Mutating a nanobody against a bacterial DUF4911 domain-containing protein

The target was a bacterial DUF4911 domain-containing protein: MPKASTKRYYRIDRREVHFLKFILEGYSGVAVMRTLDPQNGFVVLYVSPGCEKEVDMILSDLKGQIRIEKAELLEREGL

The starting nanobody, numbered sequentially along its chain, was: QVQLQESGGGLVQPGGSLRLSCAASGRSISDSIASWFRQAPGKEREFVAVAGRRPGITFYADSVQGRFTVSRDDAKNTVYLQMNSLKPEDTAVYYCAILVVDEYDNEEVYWGQGTQVTVSA

The predicted pose of the binder on its target:
């Protein structure tokens, strides 16, 4: 039985939204990113089932270069 | 419009090095995201490396991390891929790709024609 995508909410440096989107969508389709608020850098990631650890590794590698913060309030509200 | 021309491919022995170049014309690449992909025979095109618009912002596929370095020389409107410690698995056609973002946040991707890299004893 296939699992649904996992939603994850982040605030990132708005100057790097397109860079992160390009990596996630172009790198084996591990996630699709939707921009919720481009001026403030709020995004949601629809992580493909089974790709959660891969997405974690990508984000971890980037945190040294790009500010990436979980947006826990948005996650709890289910936006 | 952006035109991209890759060069620097060739035949090299395992453990060897090559430097690929991607010369852009028609538009400055200084505000663009520059990247490299590759496609081996019978396989899907896969991501290799990307350089962001700001200096020092890069990301690499796990298979090439530590061996390949992407860089850019905006004055020459050129993107580079330095490939060290080459393995037979690196054999592929390598493509340069440029992501352009306009003032309305629209994206457009431009591709080069590719350059062949062959790693064989």
């Amino acid at each position: 039985m296939p699992k649904a995508s996992t939603k994850r909410y982040y605030r990132i440096d708005r100057r790097e939204v397109h860079f992160l989107k390009f990596i996630l969508e172009g790198y084996s389709g591990v996630a699709v990113m939707r921009t919720l608020d481009p001026q403030n850098g709020f995004v949601v990631l629809y992580v493909s089932p089974g790709c959660e650890k891969e997405v974690d590794m990508i984000l971890s590698d980037l945190k040294g270069q790009i500010r990436i913060e979980k947006a826990e309030l948005l996650e709890r509200e289910g936006l | 419009q952006v035109q991209l021309q890759e060069s620097g491919g060739g035949l090299v022995q395992p453990g060897g090095s090559l430097r690929l170049s991607c010369a852009a014309s028609g538009r400055s690449i200084s505000d663009s995201i520059a990247s490299w992909f590759r496609q081996a025979p019978g396989k899907e095109r896969e991501f290799v490396a990307v350089a962001g618009r700001r200096p020092g912002i890069t990301f690499y596929a796990d298979s090439v991390q530590g061996r390949f370095t992407v860089s850019r020389d905006d004055a020459k409107n050129t993107v580079y891929l330095q490939m060290n410690s080459l393995k037979p698995e690196d054999t592929a056609v390598y493509y340069c790709a440029i992501l352009v973002v306009d003032e309305y946040d629209n994206e457009e991707v431009y591709w080069g024609q590719g350059t062949q890299v062959t790693v064989s004893a």

The structures and binding effects described here, however plausible, were all computed and never measured.

The first mutant, I57T/F59M in CDR2, ranked far worse than the starting design. Binder I57 had rested on target F19, Q65 and I66, and binder F59 on target I23, Y27, I58 and L62. No reliable pose emerged, perhaps because a small polar threonine and a flexible methionine covered this largely hydrophobic surface poorly.

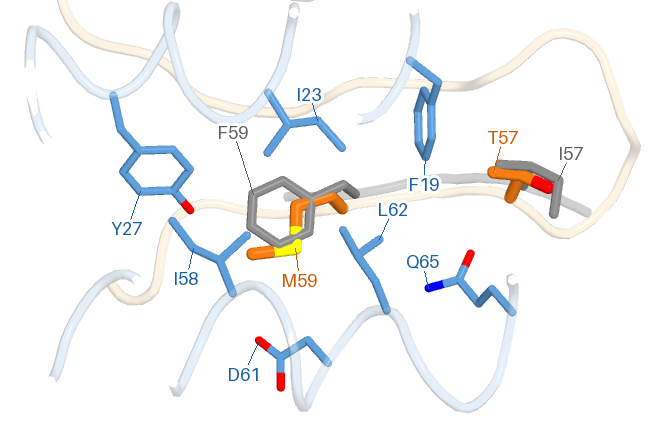
I57T/F59M near target F19, I23, Y27 and Q65, with old side chains gray, new ones orange and target residues blue. Dashes in these pictures mark polar contacts in a single prediction; the text counts only contacts that most of the models share.

With I33D/R54M, the modelled interface deteriorated sharply and could not be placed with confidence. Binder I33, in CDR1, had lain against target H18 and F19, while R54, in CDR2, had formed salt bridges with target D13 and E16. Either putting a charge beside F19 or removing the salt bridges could have been costly.

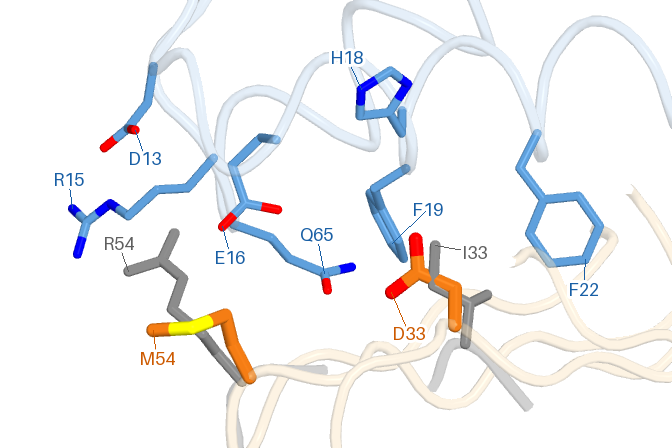
I33D/R54M beside target D13, E16, H18 and F19.

V101T, in CDR3, underperformed in silico. Valine and threonine both touched target H18, so the contacts did not explain the drop. The two are similar in shape, which suggested that this spot preferred a methyl group to a hydroxyl.

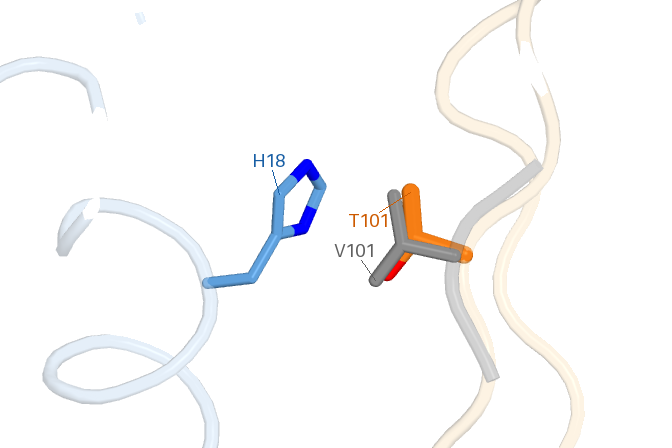
V101T next to target H18.

G56A/T58N ranked far worse and gave no dependable pose. In CDR2, binder G56 had only grazed target Q65, and T58 had made a backbone hydrogen bond to it. Asparagine could in principle make that bond too, so the mutations may have disturbed the loop's shape, which often depends on glycine's flexibility.

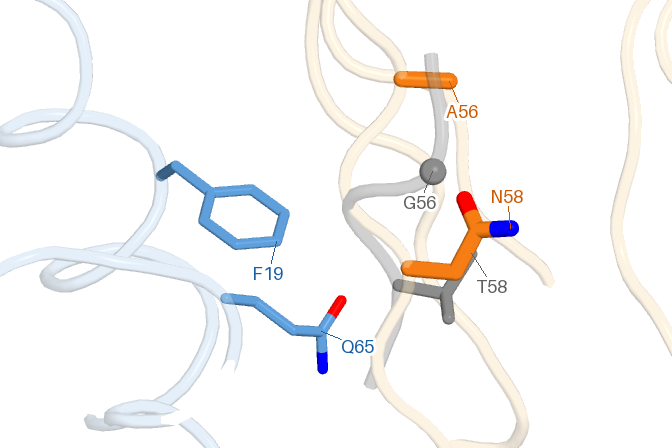
G56A/T58N near target F19 and Q65.

I33Y also underperformed by a wide margin in silico. The isoleucine's packing against target H18 and F19 gave way to an uncertain pose, and the likeliest reading was that a tyrosine ring needed more room than the site offered.

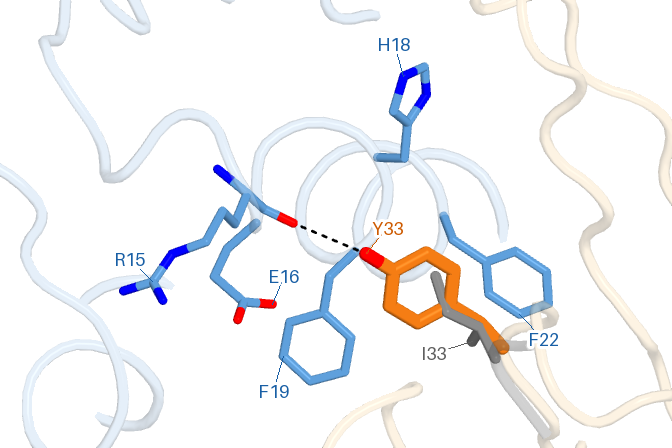
I33Y among target H18, F19 and F22.

The modelled interface deteriorated with D105T, in CDR3. The aspartate had hydrogen bonded to target H18, whereas the threonine mutant had no trustworthy pose. A neutral, branched side chain was apparently a poor stand-in for the carboxylate.

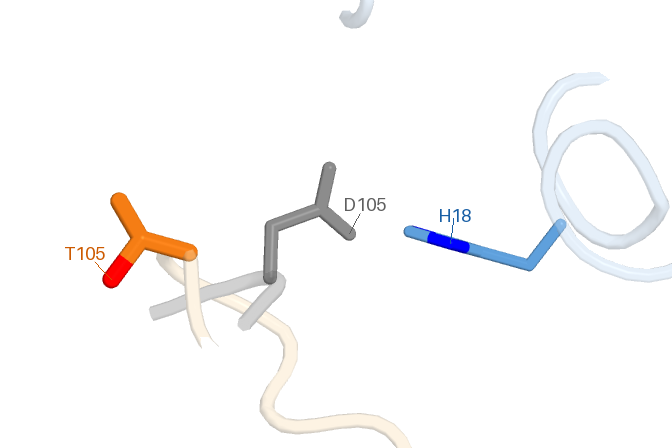
D105T near target H18, with the mutant laid onto the earlier design's pose.

I57P/V101F ranked better and became the best design so far. Binder P57 kept the isoleucine's contacts with target F19, Q65 and I66 and added E16, while F101 lay against target H18 as valine had. Binder F47 reached target F22, although S35 lost F22, V50 lost I23 and R54 lost its salt bridge to D13. The proline may have stiffened CDR2 and the ring may have offered more surface, but neither could be credited alone.

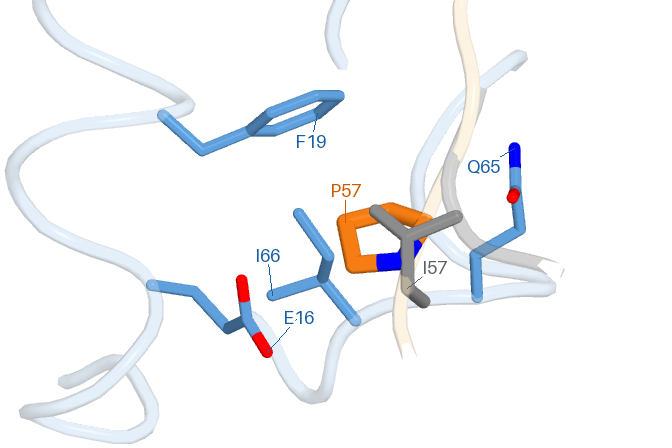
I57P against target E16, F19, Q65 and I66.

R53Q/P57L, both in CDR2, ranked worse than that new best. Binder R53 had sat near the like charge of target R15, which glutamine only brushed. Leucine kept target F19, Q65 and I66 but let go of E16. Binder R54 gained a salt bridge to target E16 and a hydrogen bond to the Q65 backbone, and D105 bonded to target T35, so the contacts gave little account of the decline.

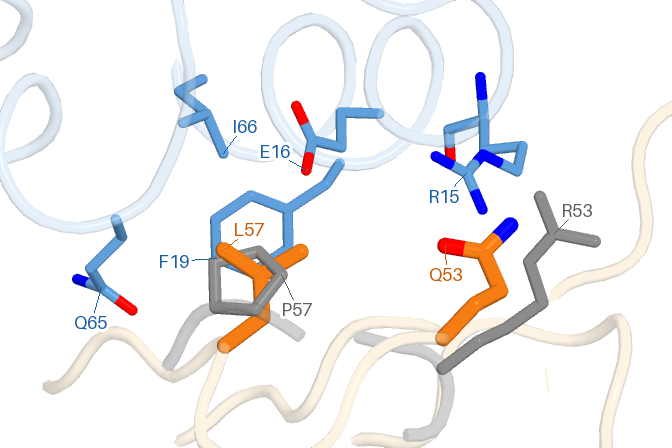
R53Q/P57L near target R15, E16, F19 and Q65.

With I33T/R53Q the modelled interface improved, and this became the best design so far. Binder T33 touched target F22 as well as H18 and F19, and Q53 packed against target R15 without arginine's repulsion. The pose shifted: binder S35 and V50 regained target F22 and I23, F47 met G26, and D105 lost its bond to H18. A smaller residue at 33 and a neutral one at 53 may together have let the nanobody settle more closely.

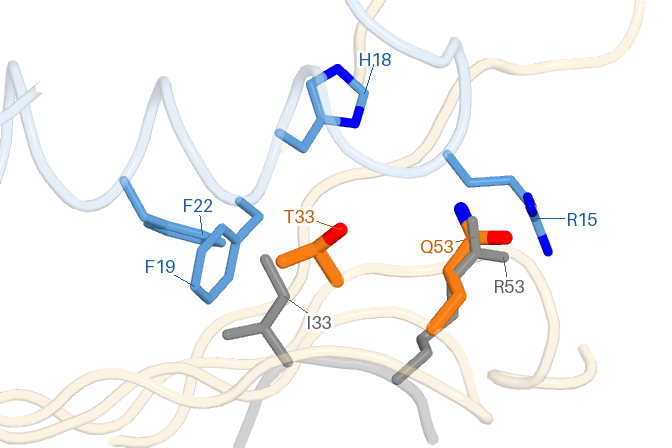
I33T/R53Q against target R15, H18, F19 and F22.

D105E/E107D, in CDR3, ranked far worse. In the shifted pose, binder D105 had a salt bridge to target R14, a hydrogen bond to Q39 and contact with P38; glutamate kept only P38. Shortening binder E107 preserved its salt bridge to target K21 but cost the hydrogen bonds to H18 and T35. Binder F101 also lost target V17, T35 and P38. Both charges were unchanged, so side-chain length seemed to matter.

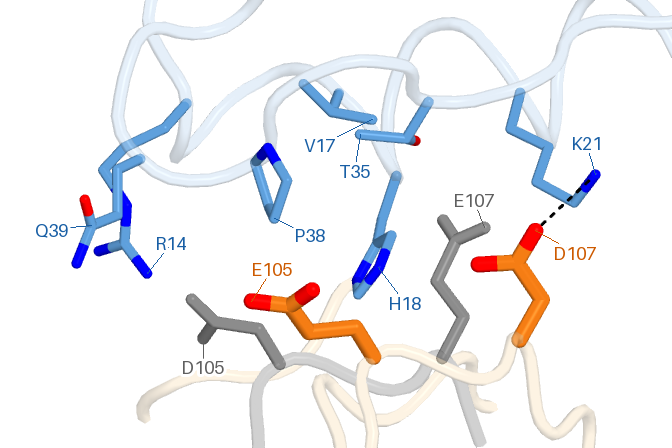
D105E/E107D near target R14, H18, K21, T35 and Q39.

A97F/L99S, also in CDR3, underperformed heavily in silico and yielded no reliable pose. Binder A97 had touched target F22, and L99 had spanned H18, K21 and F22. Phenylalanine may have crowded the target's ring, while serine probably left a hydrophobic patch uncovered.

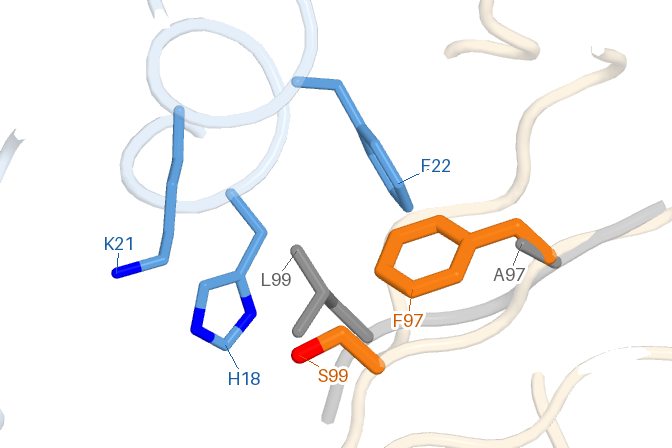
A97F/L99S near target H18, K21 and F22, with the mutant laid onto the earlier design's pose.

The modelled interface deteriorated greatly with T33I/E107D. Isoleucine kept target H18 and F19 but lost F22, and D107 held no lasting contact where glutamate had engaged target H18, K21 and T35. Binder Q53, F59 and A97 also lost target R15, F19 and F22, respectively, suggesting a wider loosening.

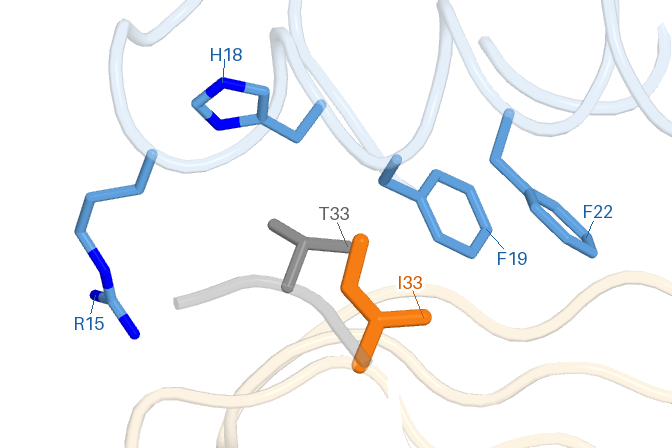
T33I beside target R15, H18, F19 and F22.

L99V/D105E ranked far worse. The shorter valine retained target H18 and F22 but no longer reached K21, and binder A97 slipped off F22. E105 kept target P38 and the R14 salt bridge but lacked the hydrogen bond to Q39. Even conservative swaps seemed to upset the fit of CDR3.

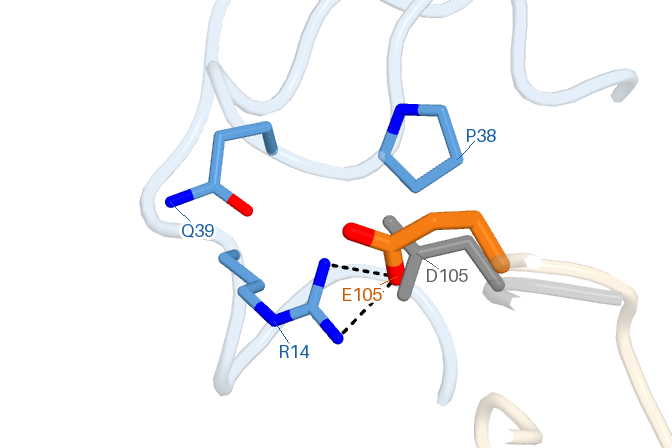
D105E near target R14, P38 and Q39.

P57L on its own outperformed the best design so far in silico and took its place. Leucine covered the same target residues as proline, F19, Q65 and I66. Binder R54 gained a salt bridge to target E16 and a hydrogen bond to the Q65 backbone, which may have outweighed the loss of E107's salt bridge to target K21. This design differed from the earlier R53Q/P57L mutant only in having threonine at 33, so T33 was predicted to be better than isoleucine in this setting.

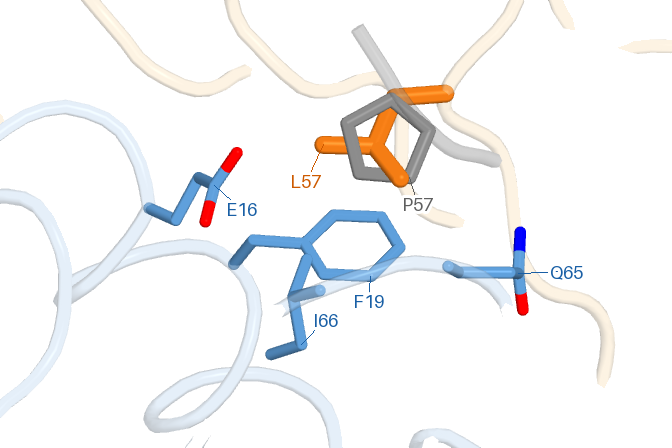
P57L against target E16, F19, Q65 and I66.

D105M/E107H underperformed badly in silico. Methionine touched target P38 but could not replace the aspartate's bonds to R14 and Q39. Histidine still bonded to target H18 and picked up contact with K21, but lost T35, and binder F101 came away from target R14. Removing two acids from a region bordered by arginine and lysine probably weakened the charge match.

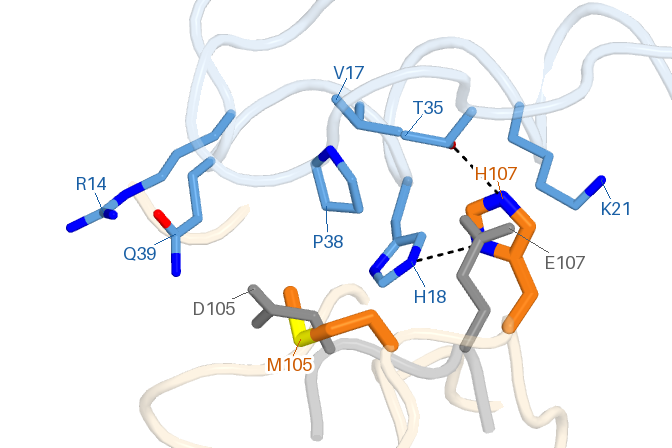
D105M/E107H near target R14, H18, K21, T35 and Q39.

L99F/D105E ranked worse. Phenylalanine retained all of leucine's partners, target H18, K21 and F22, while E105 again kept R14 and P38 but missed Q39. Binder L57 gained target E16 and E107 regained K21, but T58 lost its backbone bond to Q65. The missing hydrogen bonds may have mattered, though the two mutations could not be separated.

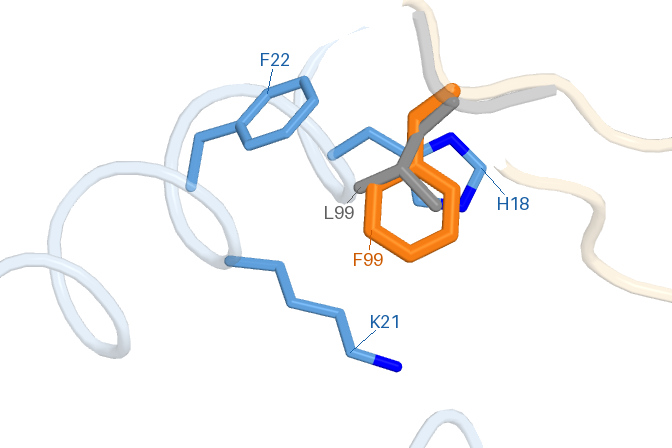
L99F against target H18, K21 and F22.

With L57F, the modelled interface deteriorated. The ring kept target F19 and I66 and traded Q65 for E16. Binder R54 lost its bond to the Q65 backbone and came up against the like charge of target R15, so the bulkier residue seemed to displace its neighbour.

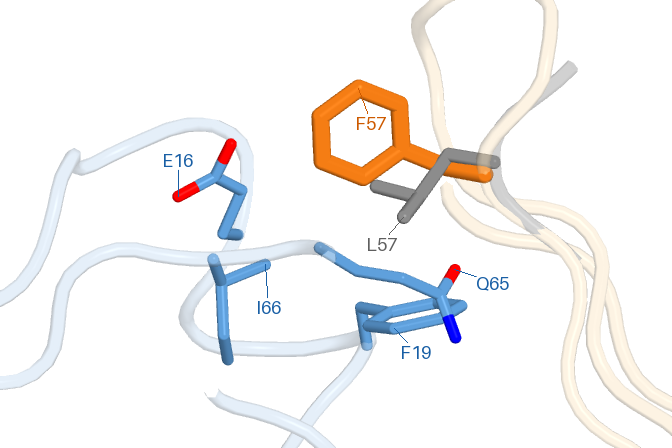
L57F near target E16, F19, Q65 and I66.

R54G/E107D ranked far worse. Glycine gave up the arginine's bonds to target E16 and Q65 and made no stable contact of its own. D107 hydrogen bonded to target H18 and formed a salt bridge with K21, but lost T35. Anchors on both CDR2 and CDR3 had changed, and either could have driven the fall.

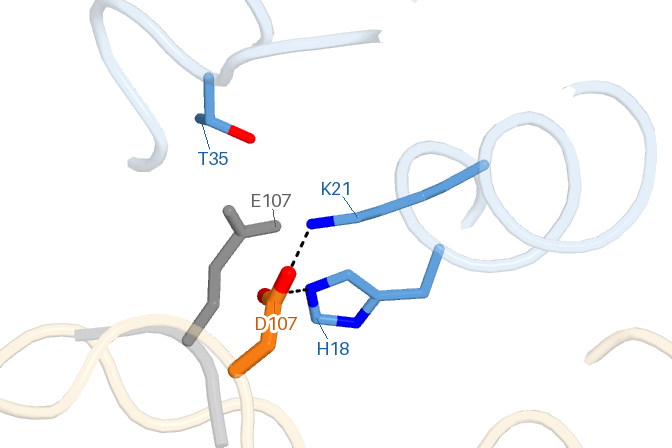
E107D near target H18, K21 and T35.

F101R caused a large deterioration of the modelled interface. The ring had nestled among target R14, V17, H18, T35 and P38, whereas arginine kept only H18, with an added hydrogen bond. Binder F37 gained target G26, but D105 lost its salt bridge to target R14. A positive charge probably suited neither the nonpolar part of this site nor the nearby R14.

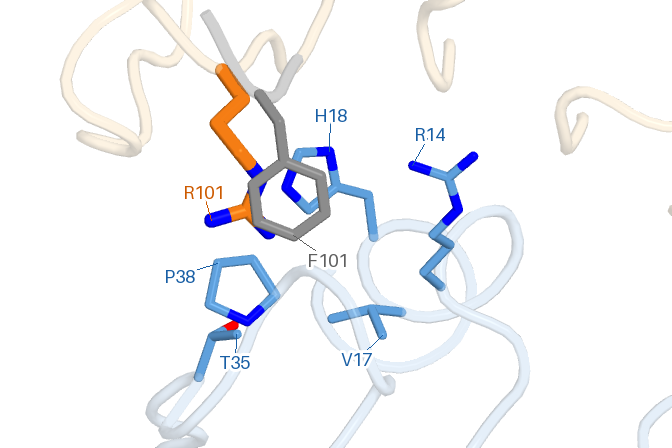
F101R among target R14, V17, H18, T35 and P38.

The best design overall came from the single P57L mutant and carried I33T/R53Q/I57L/V101F relative to the start. It ranked far better than the starting nanobody, with a confidently predicted interface, and its sequence was: QVQLQESGGGLVQPGGSLRLSCAASGRSISDSTASWFRQAPGKEREFVAVAGQRPGLTFYADSVQGRFTVSRDDAKNTVYLQMNSLKPEDTAVYYCAILVFDEYDNEEVYWGQGTQVTVSA

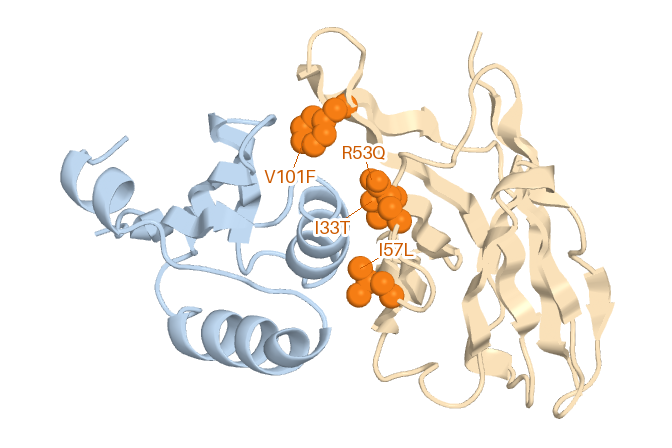
The final complex, with the target pale blue, the binder pale orange and the side chains that differ from the start as orange spheres.

Taken together, the predictions favored close, mostly hydrophobic cover of the target helix bearing H18, F19, F22 and I23. Binder T33, V50, F59, A97 and L99 supplied much of it, with S35 and F37 also on target F22. Position 33 did best with a small, uncharged threonine, and position 99 with leucine. In CDR2, the models favored leucine at 57 against target F19, Q65 and I66, a neutral glutamine at 53 beside target R15, and arginine at 54 to reach E16, with T58 bonding through its backbone to Q65. In CDR3, they favored phenylalanine at 101, aspartate at 105 for target R14 and Q39, and glutamate at 107 for target H18 and T35.

The predictions argued against aromatic bulk at binder positions 33 and 57, threonine or arginine at 101, and threonine at 105. They also disfavored every mutant that removed R54 or changed the length or charge of the acids at 105 and 107, although most of that evidence came from paired mutations.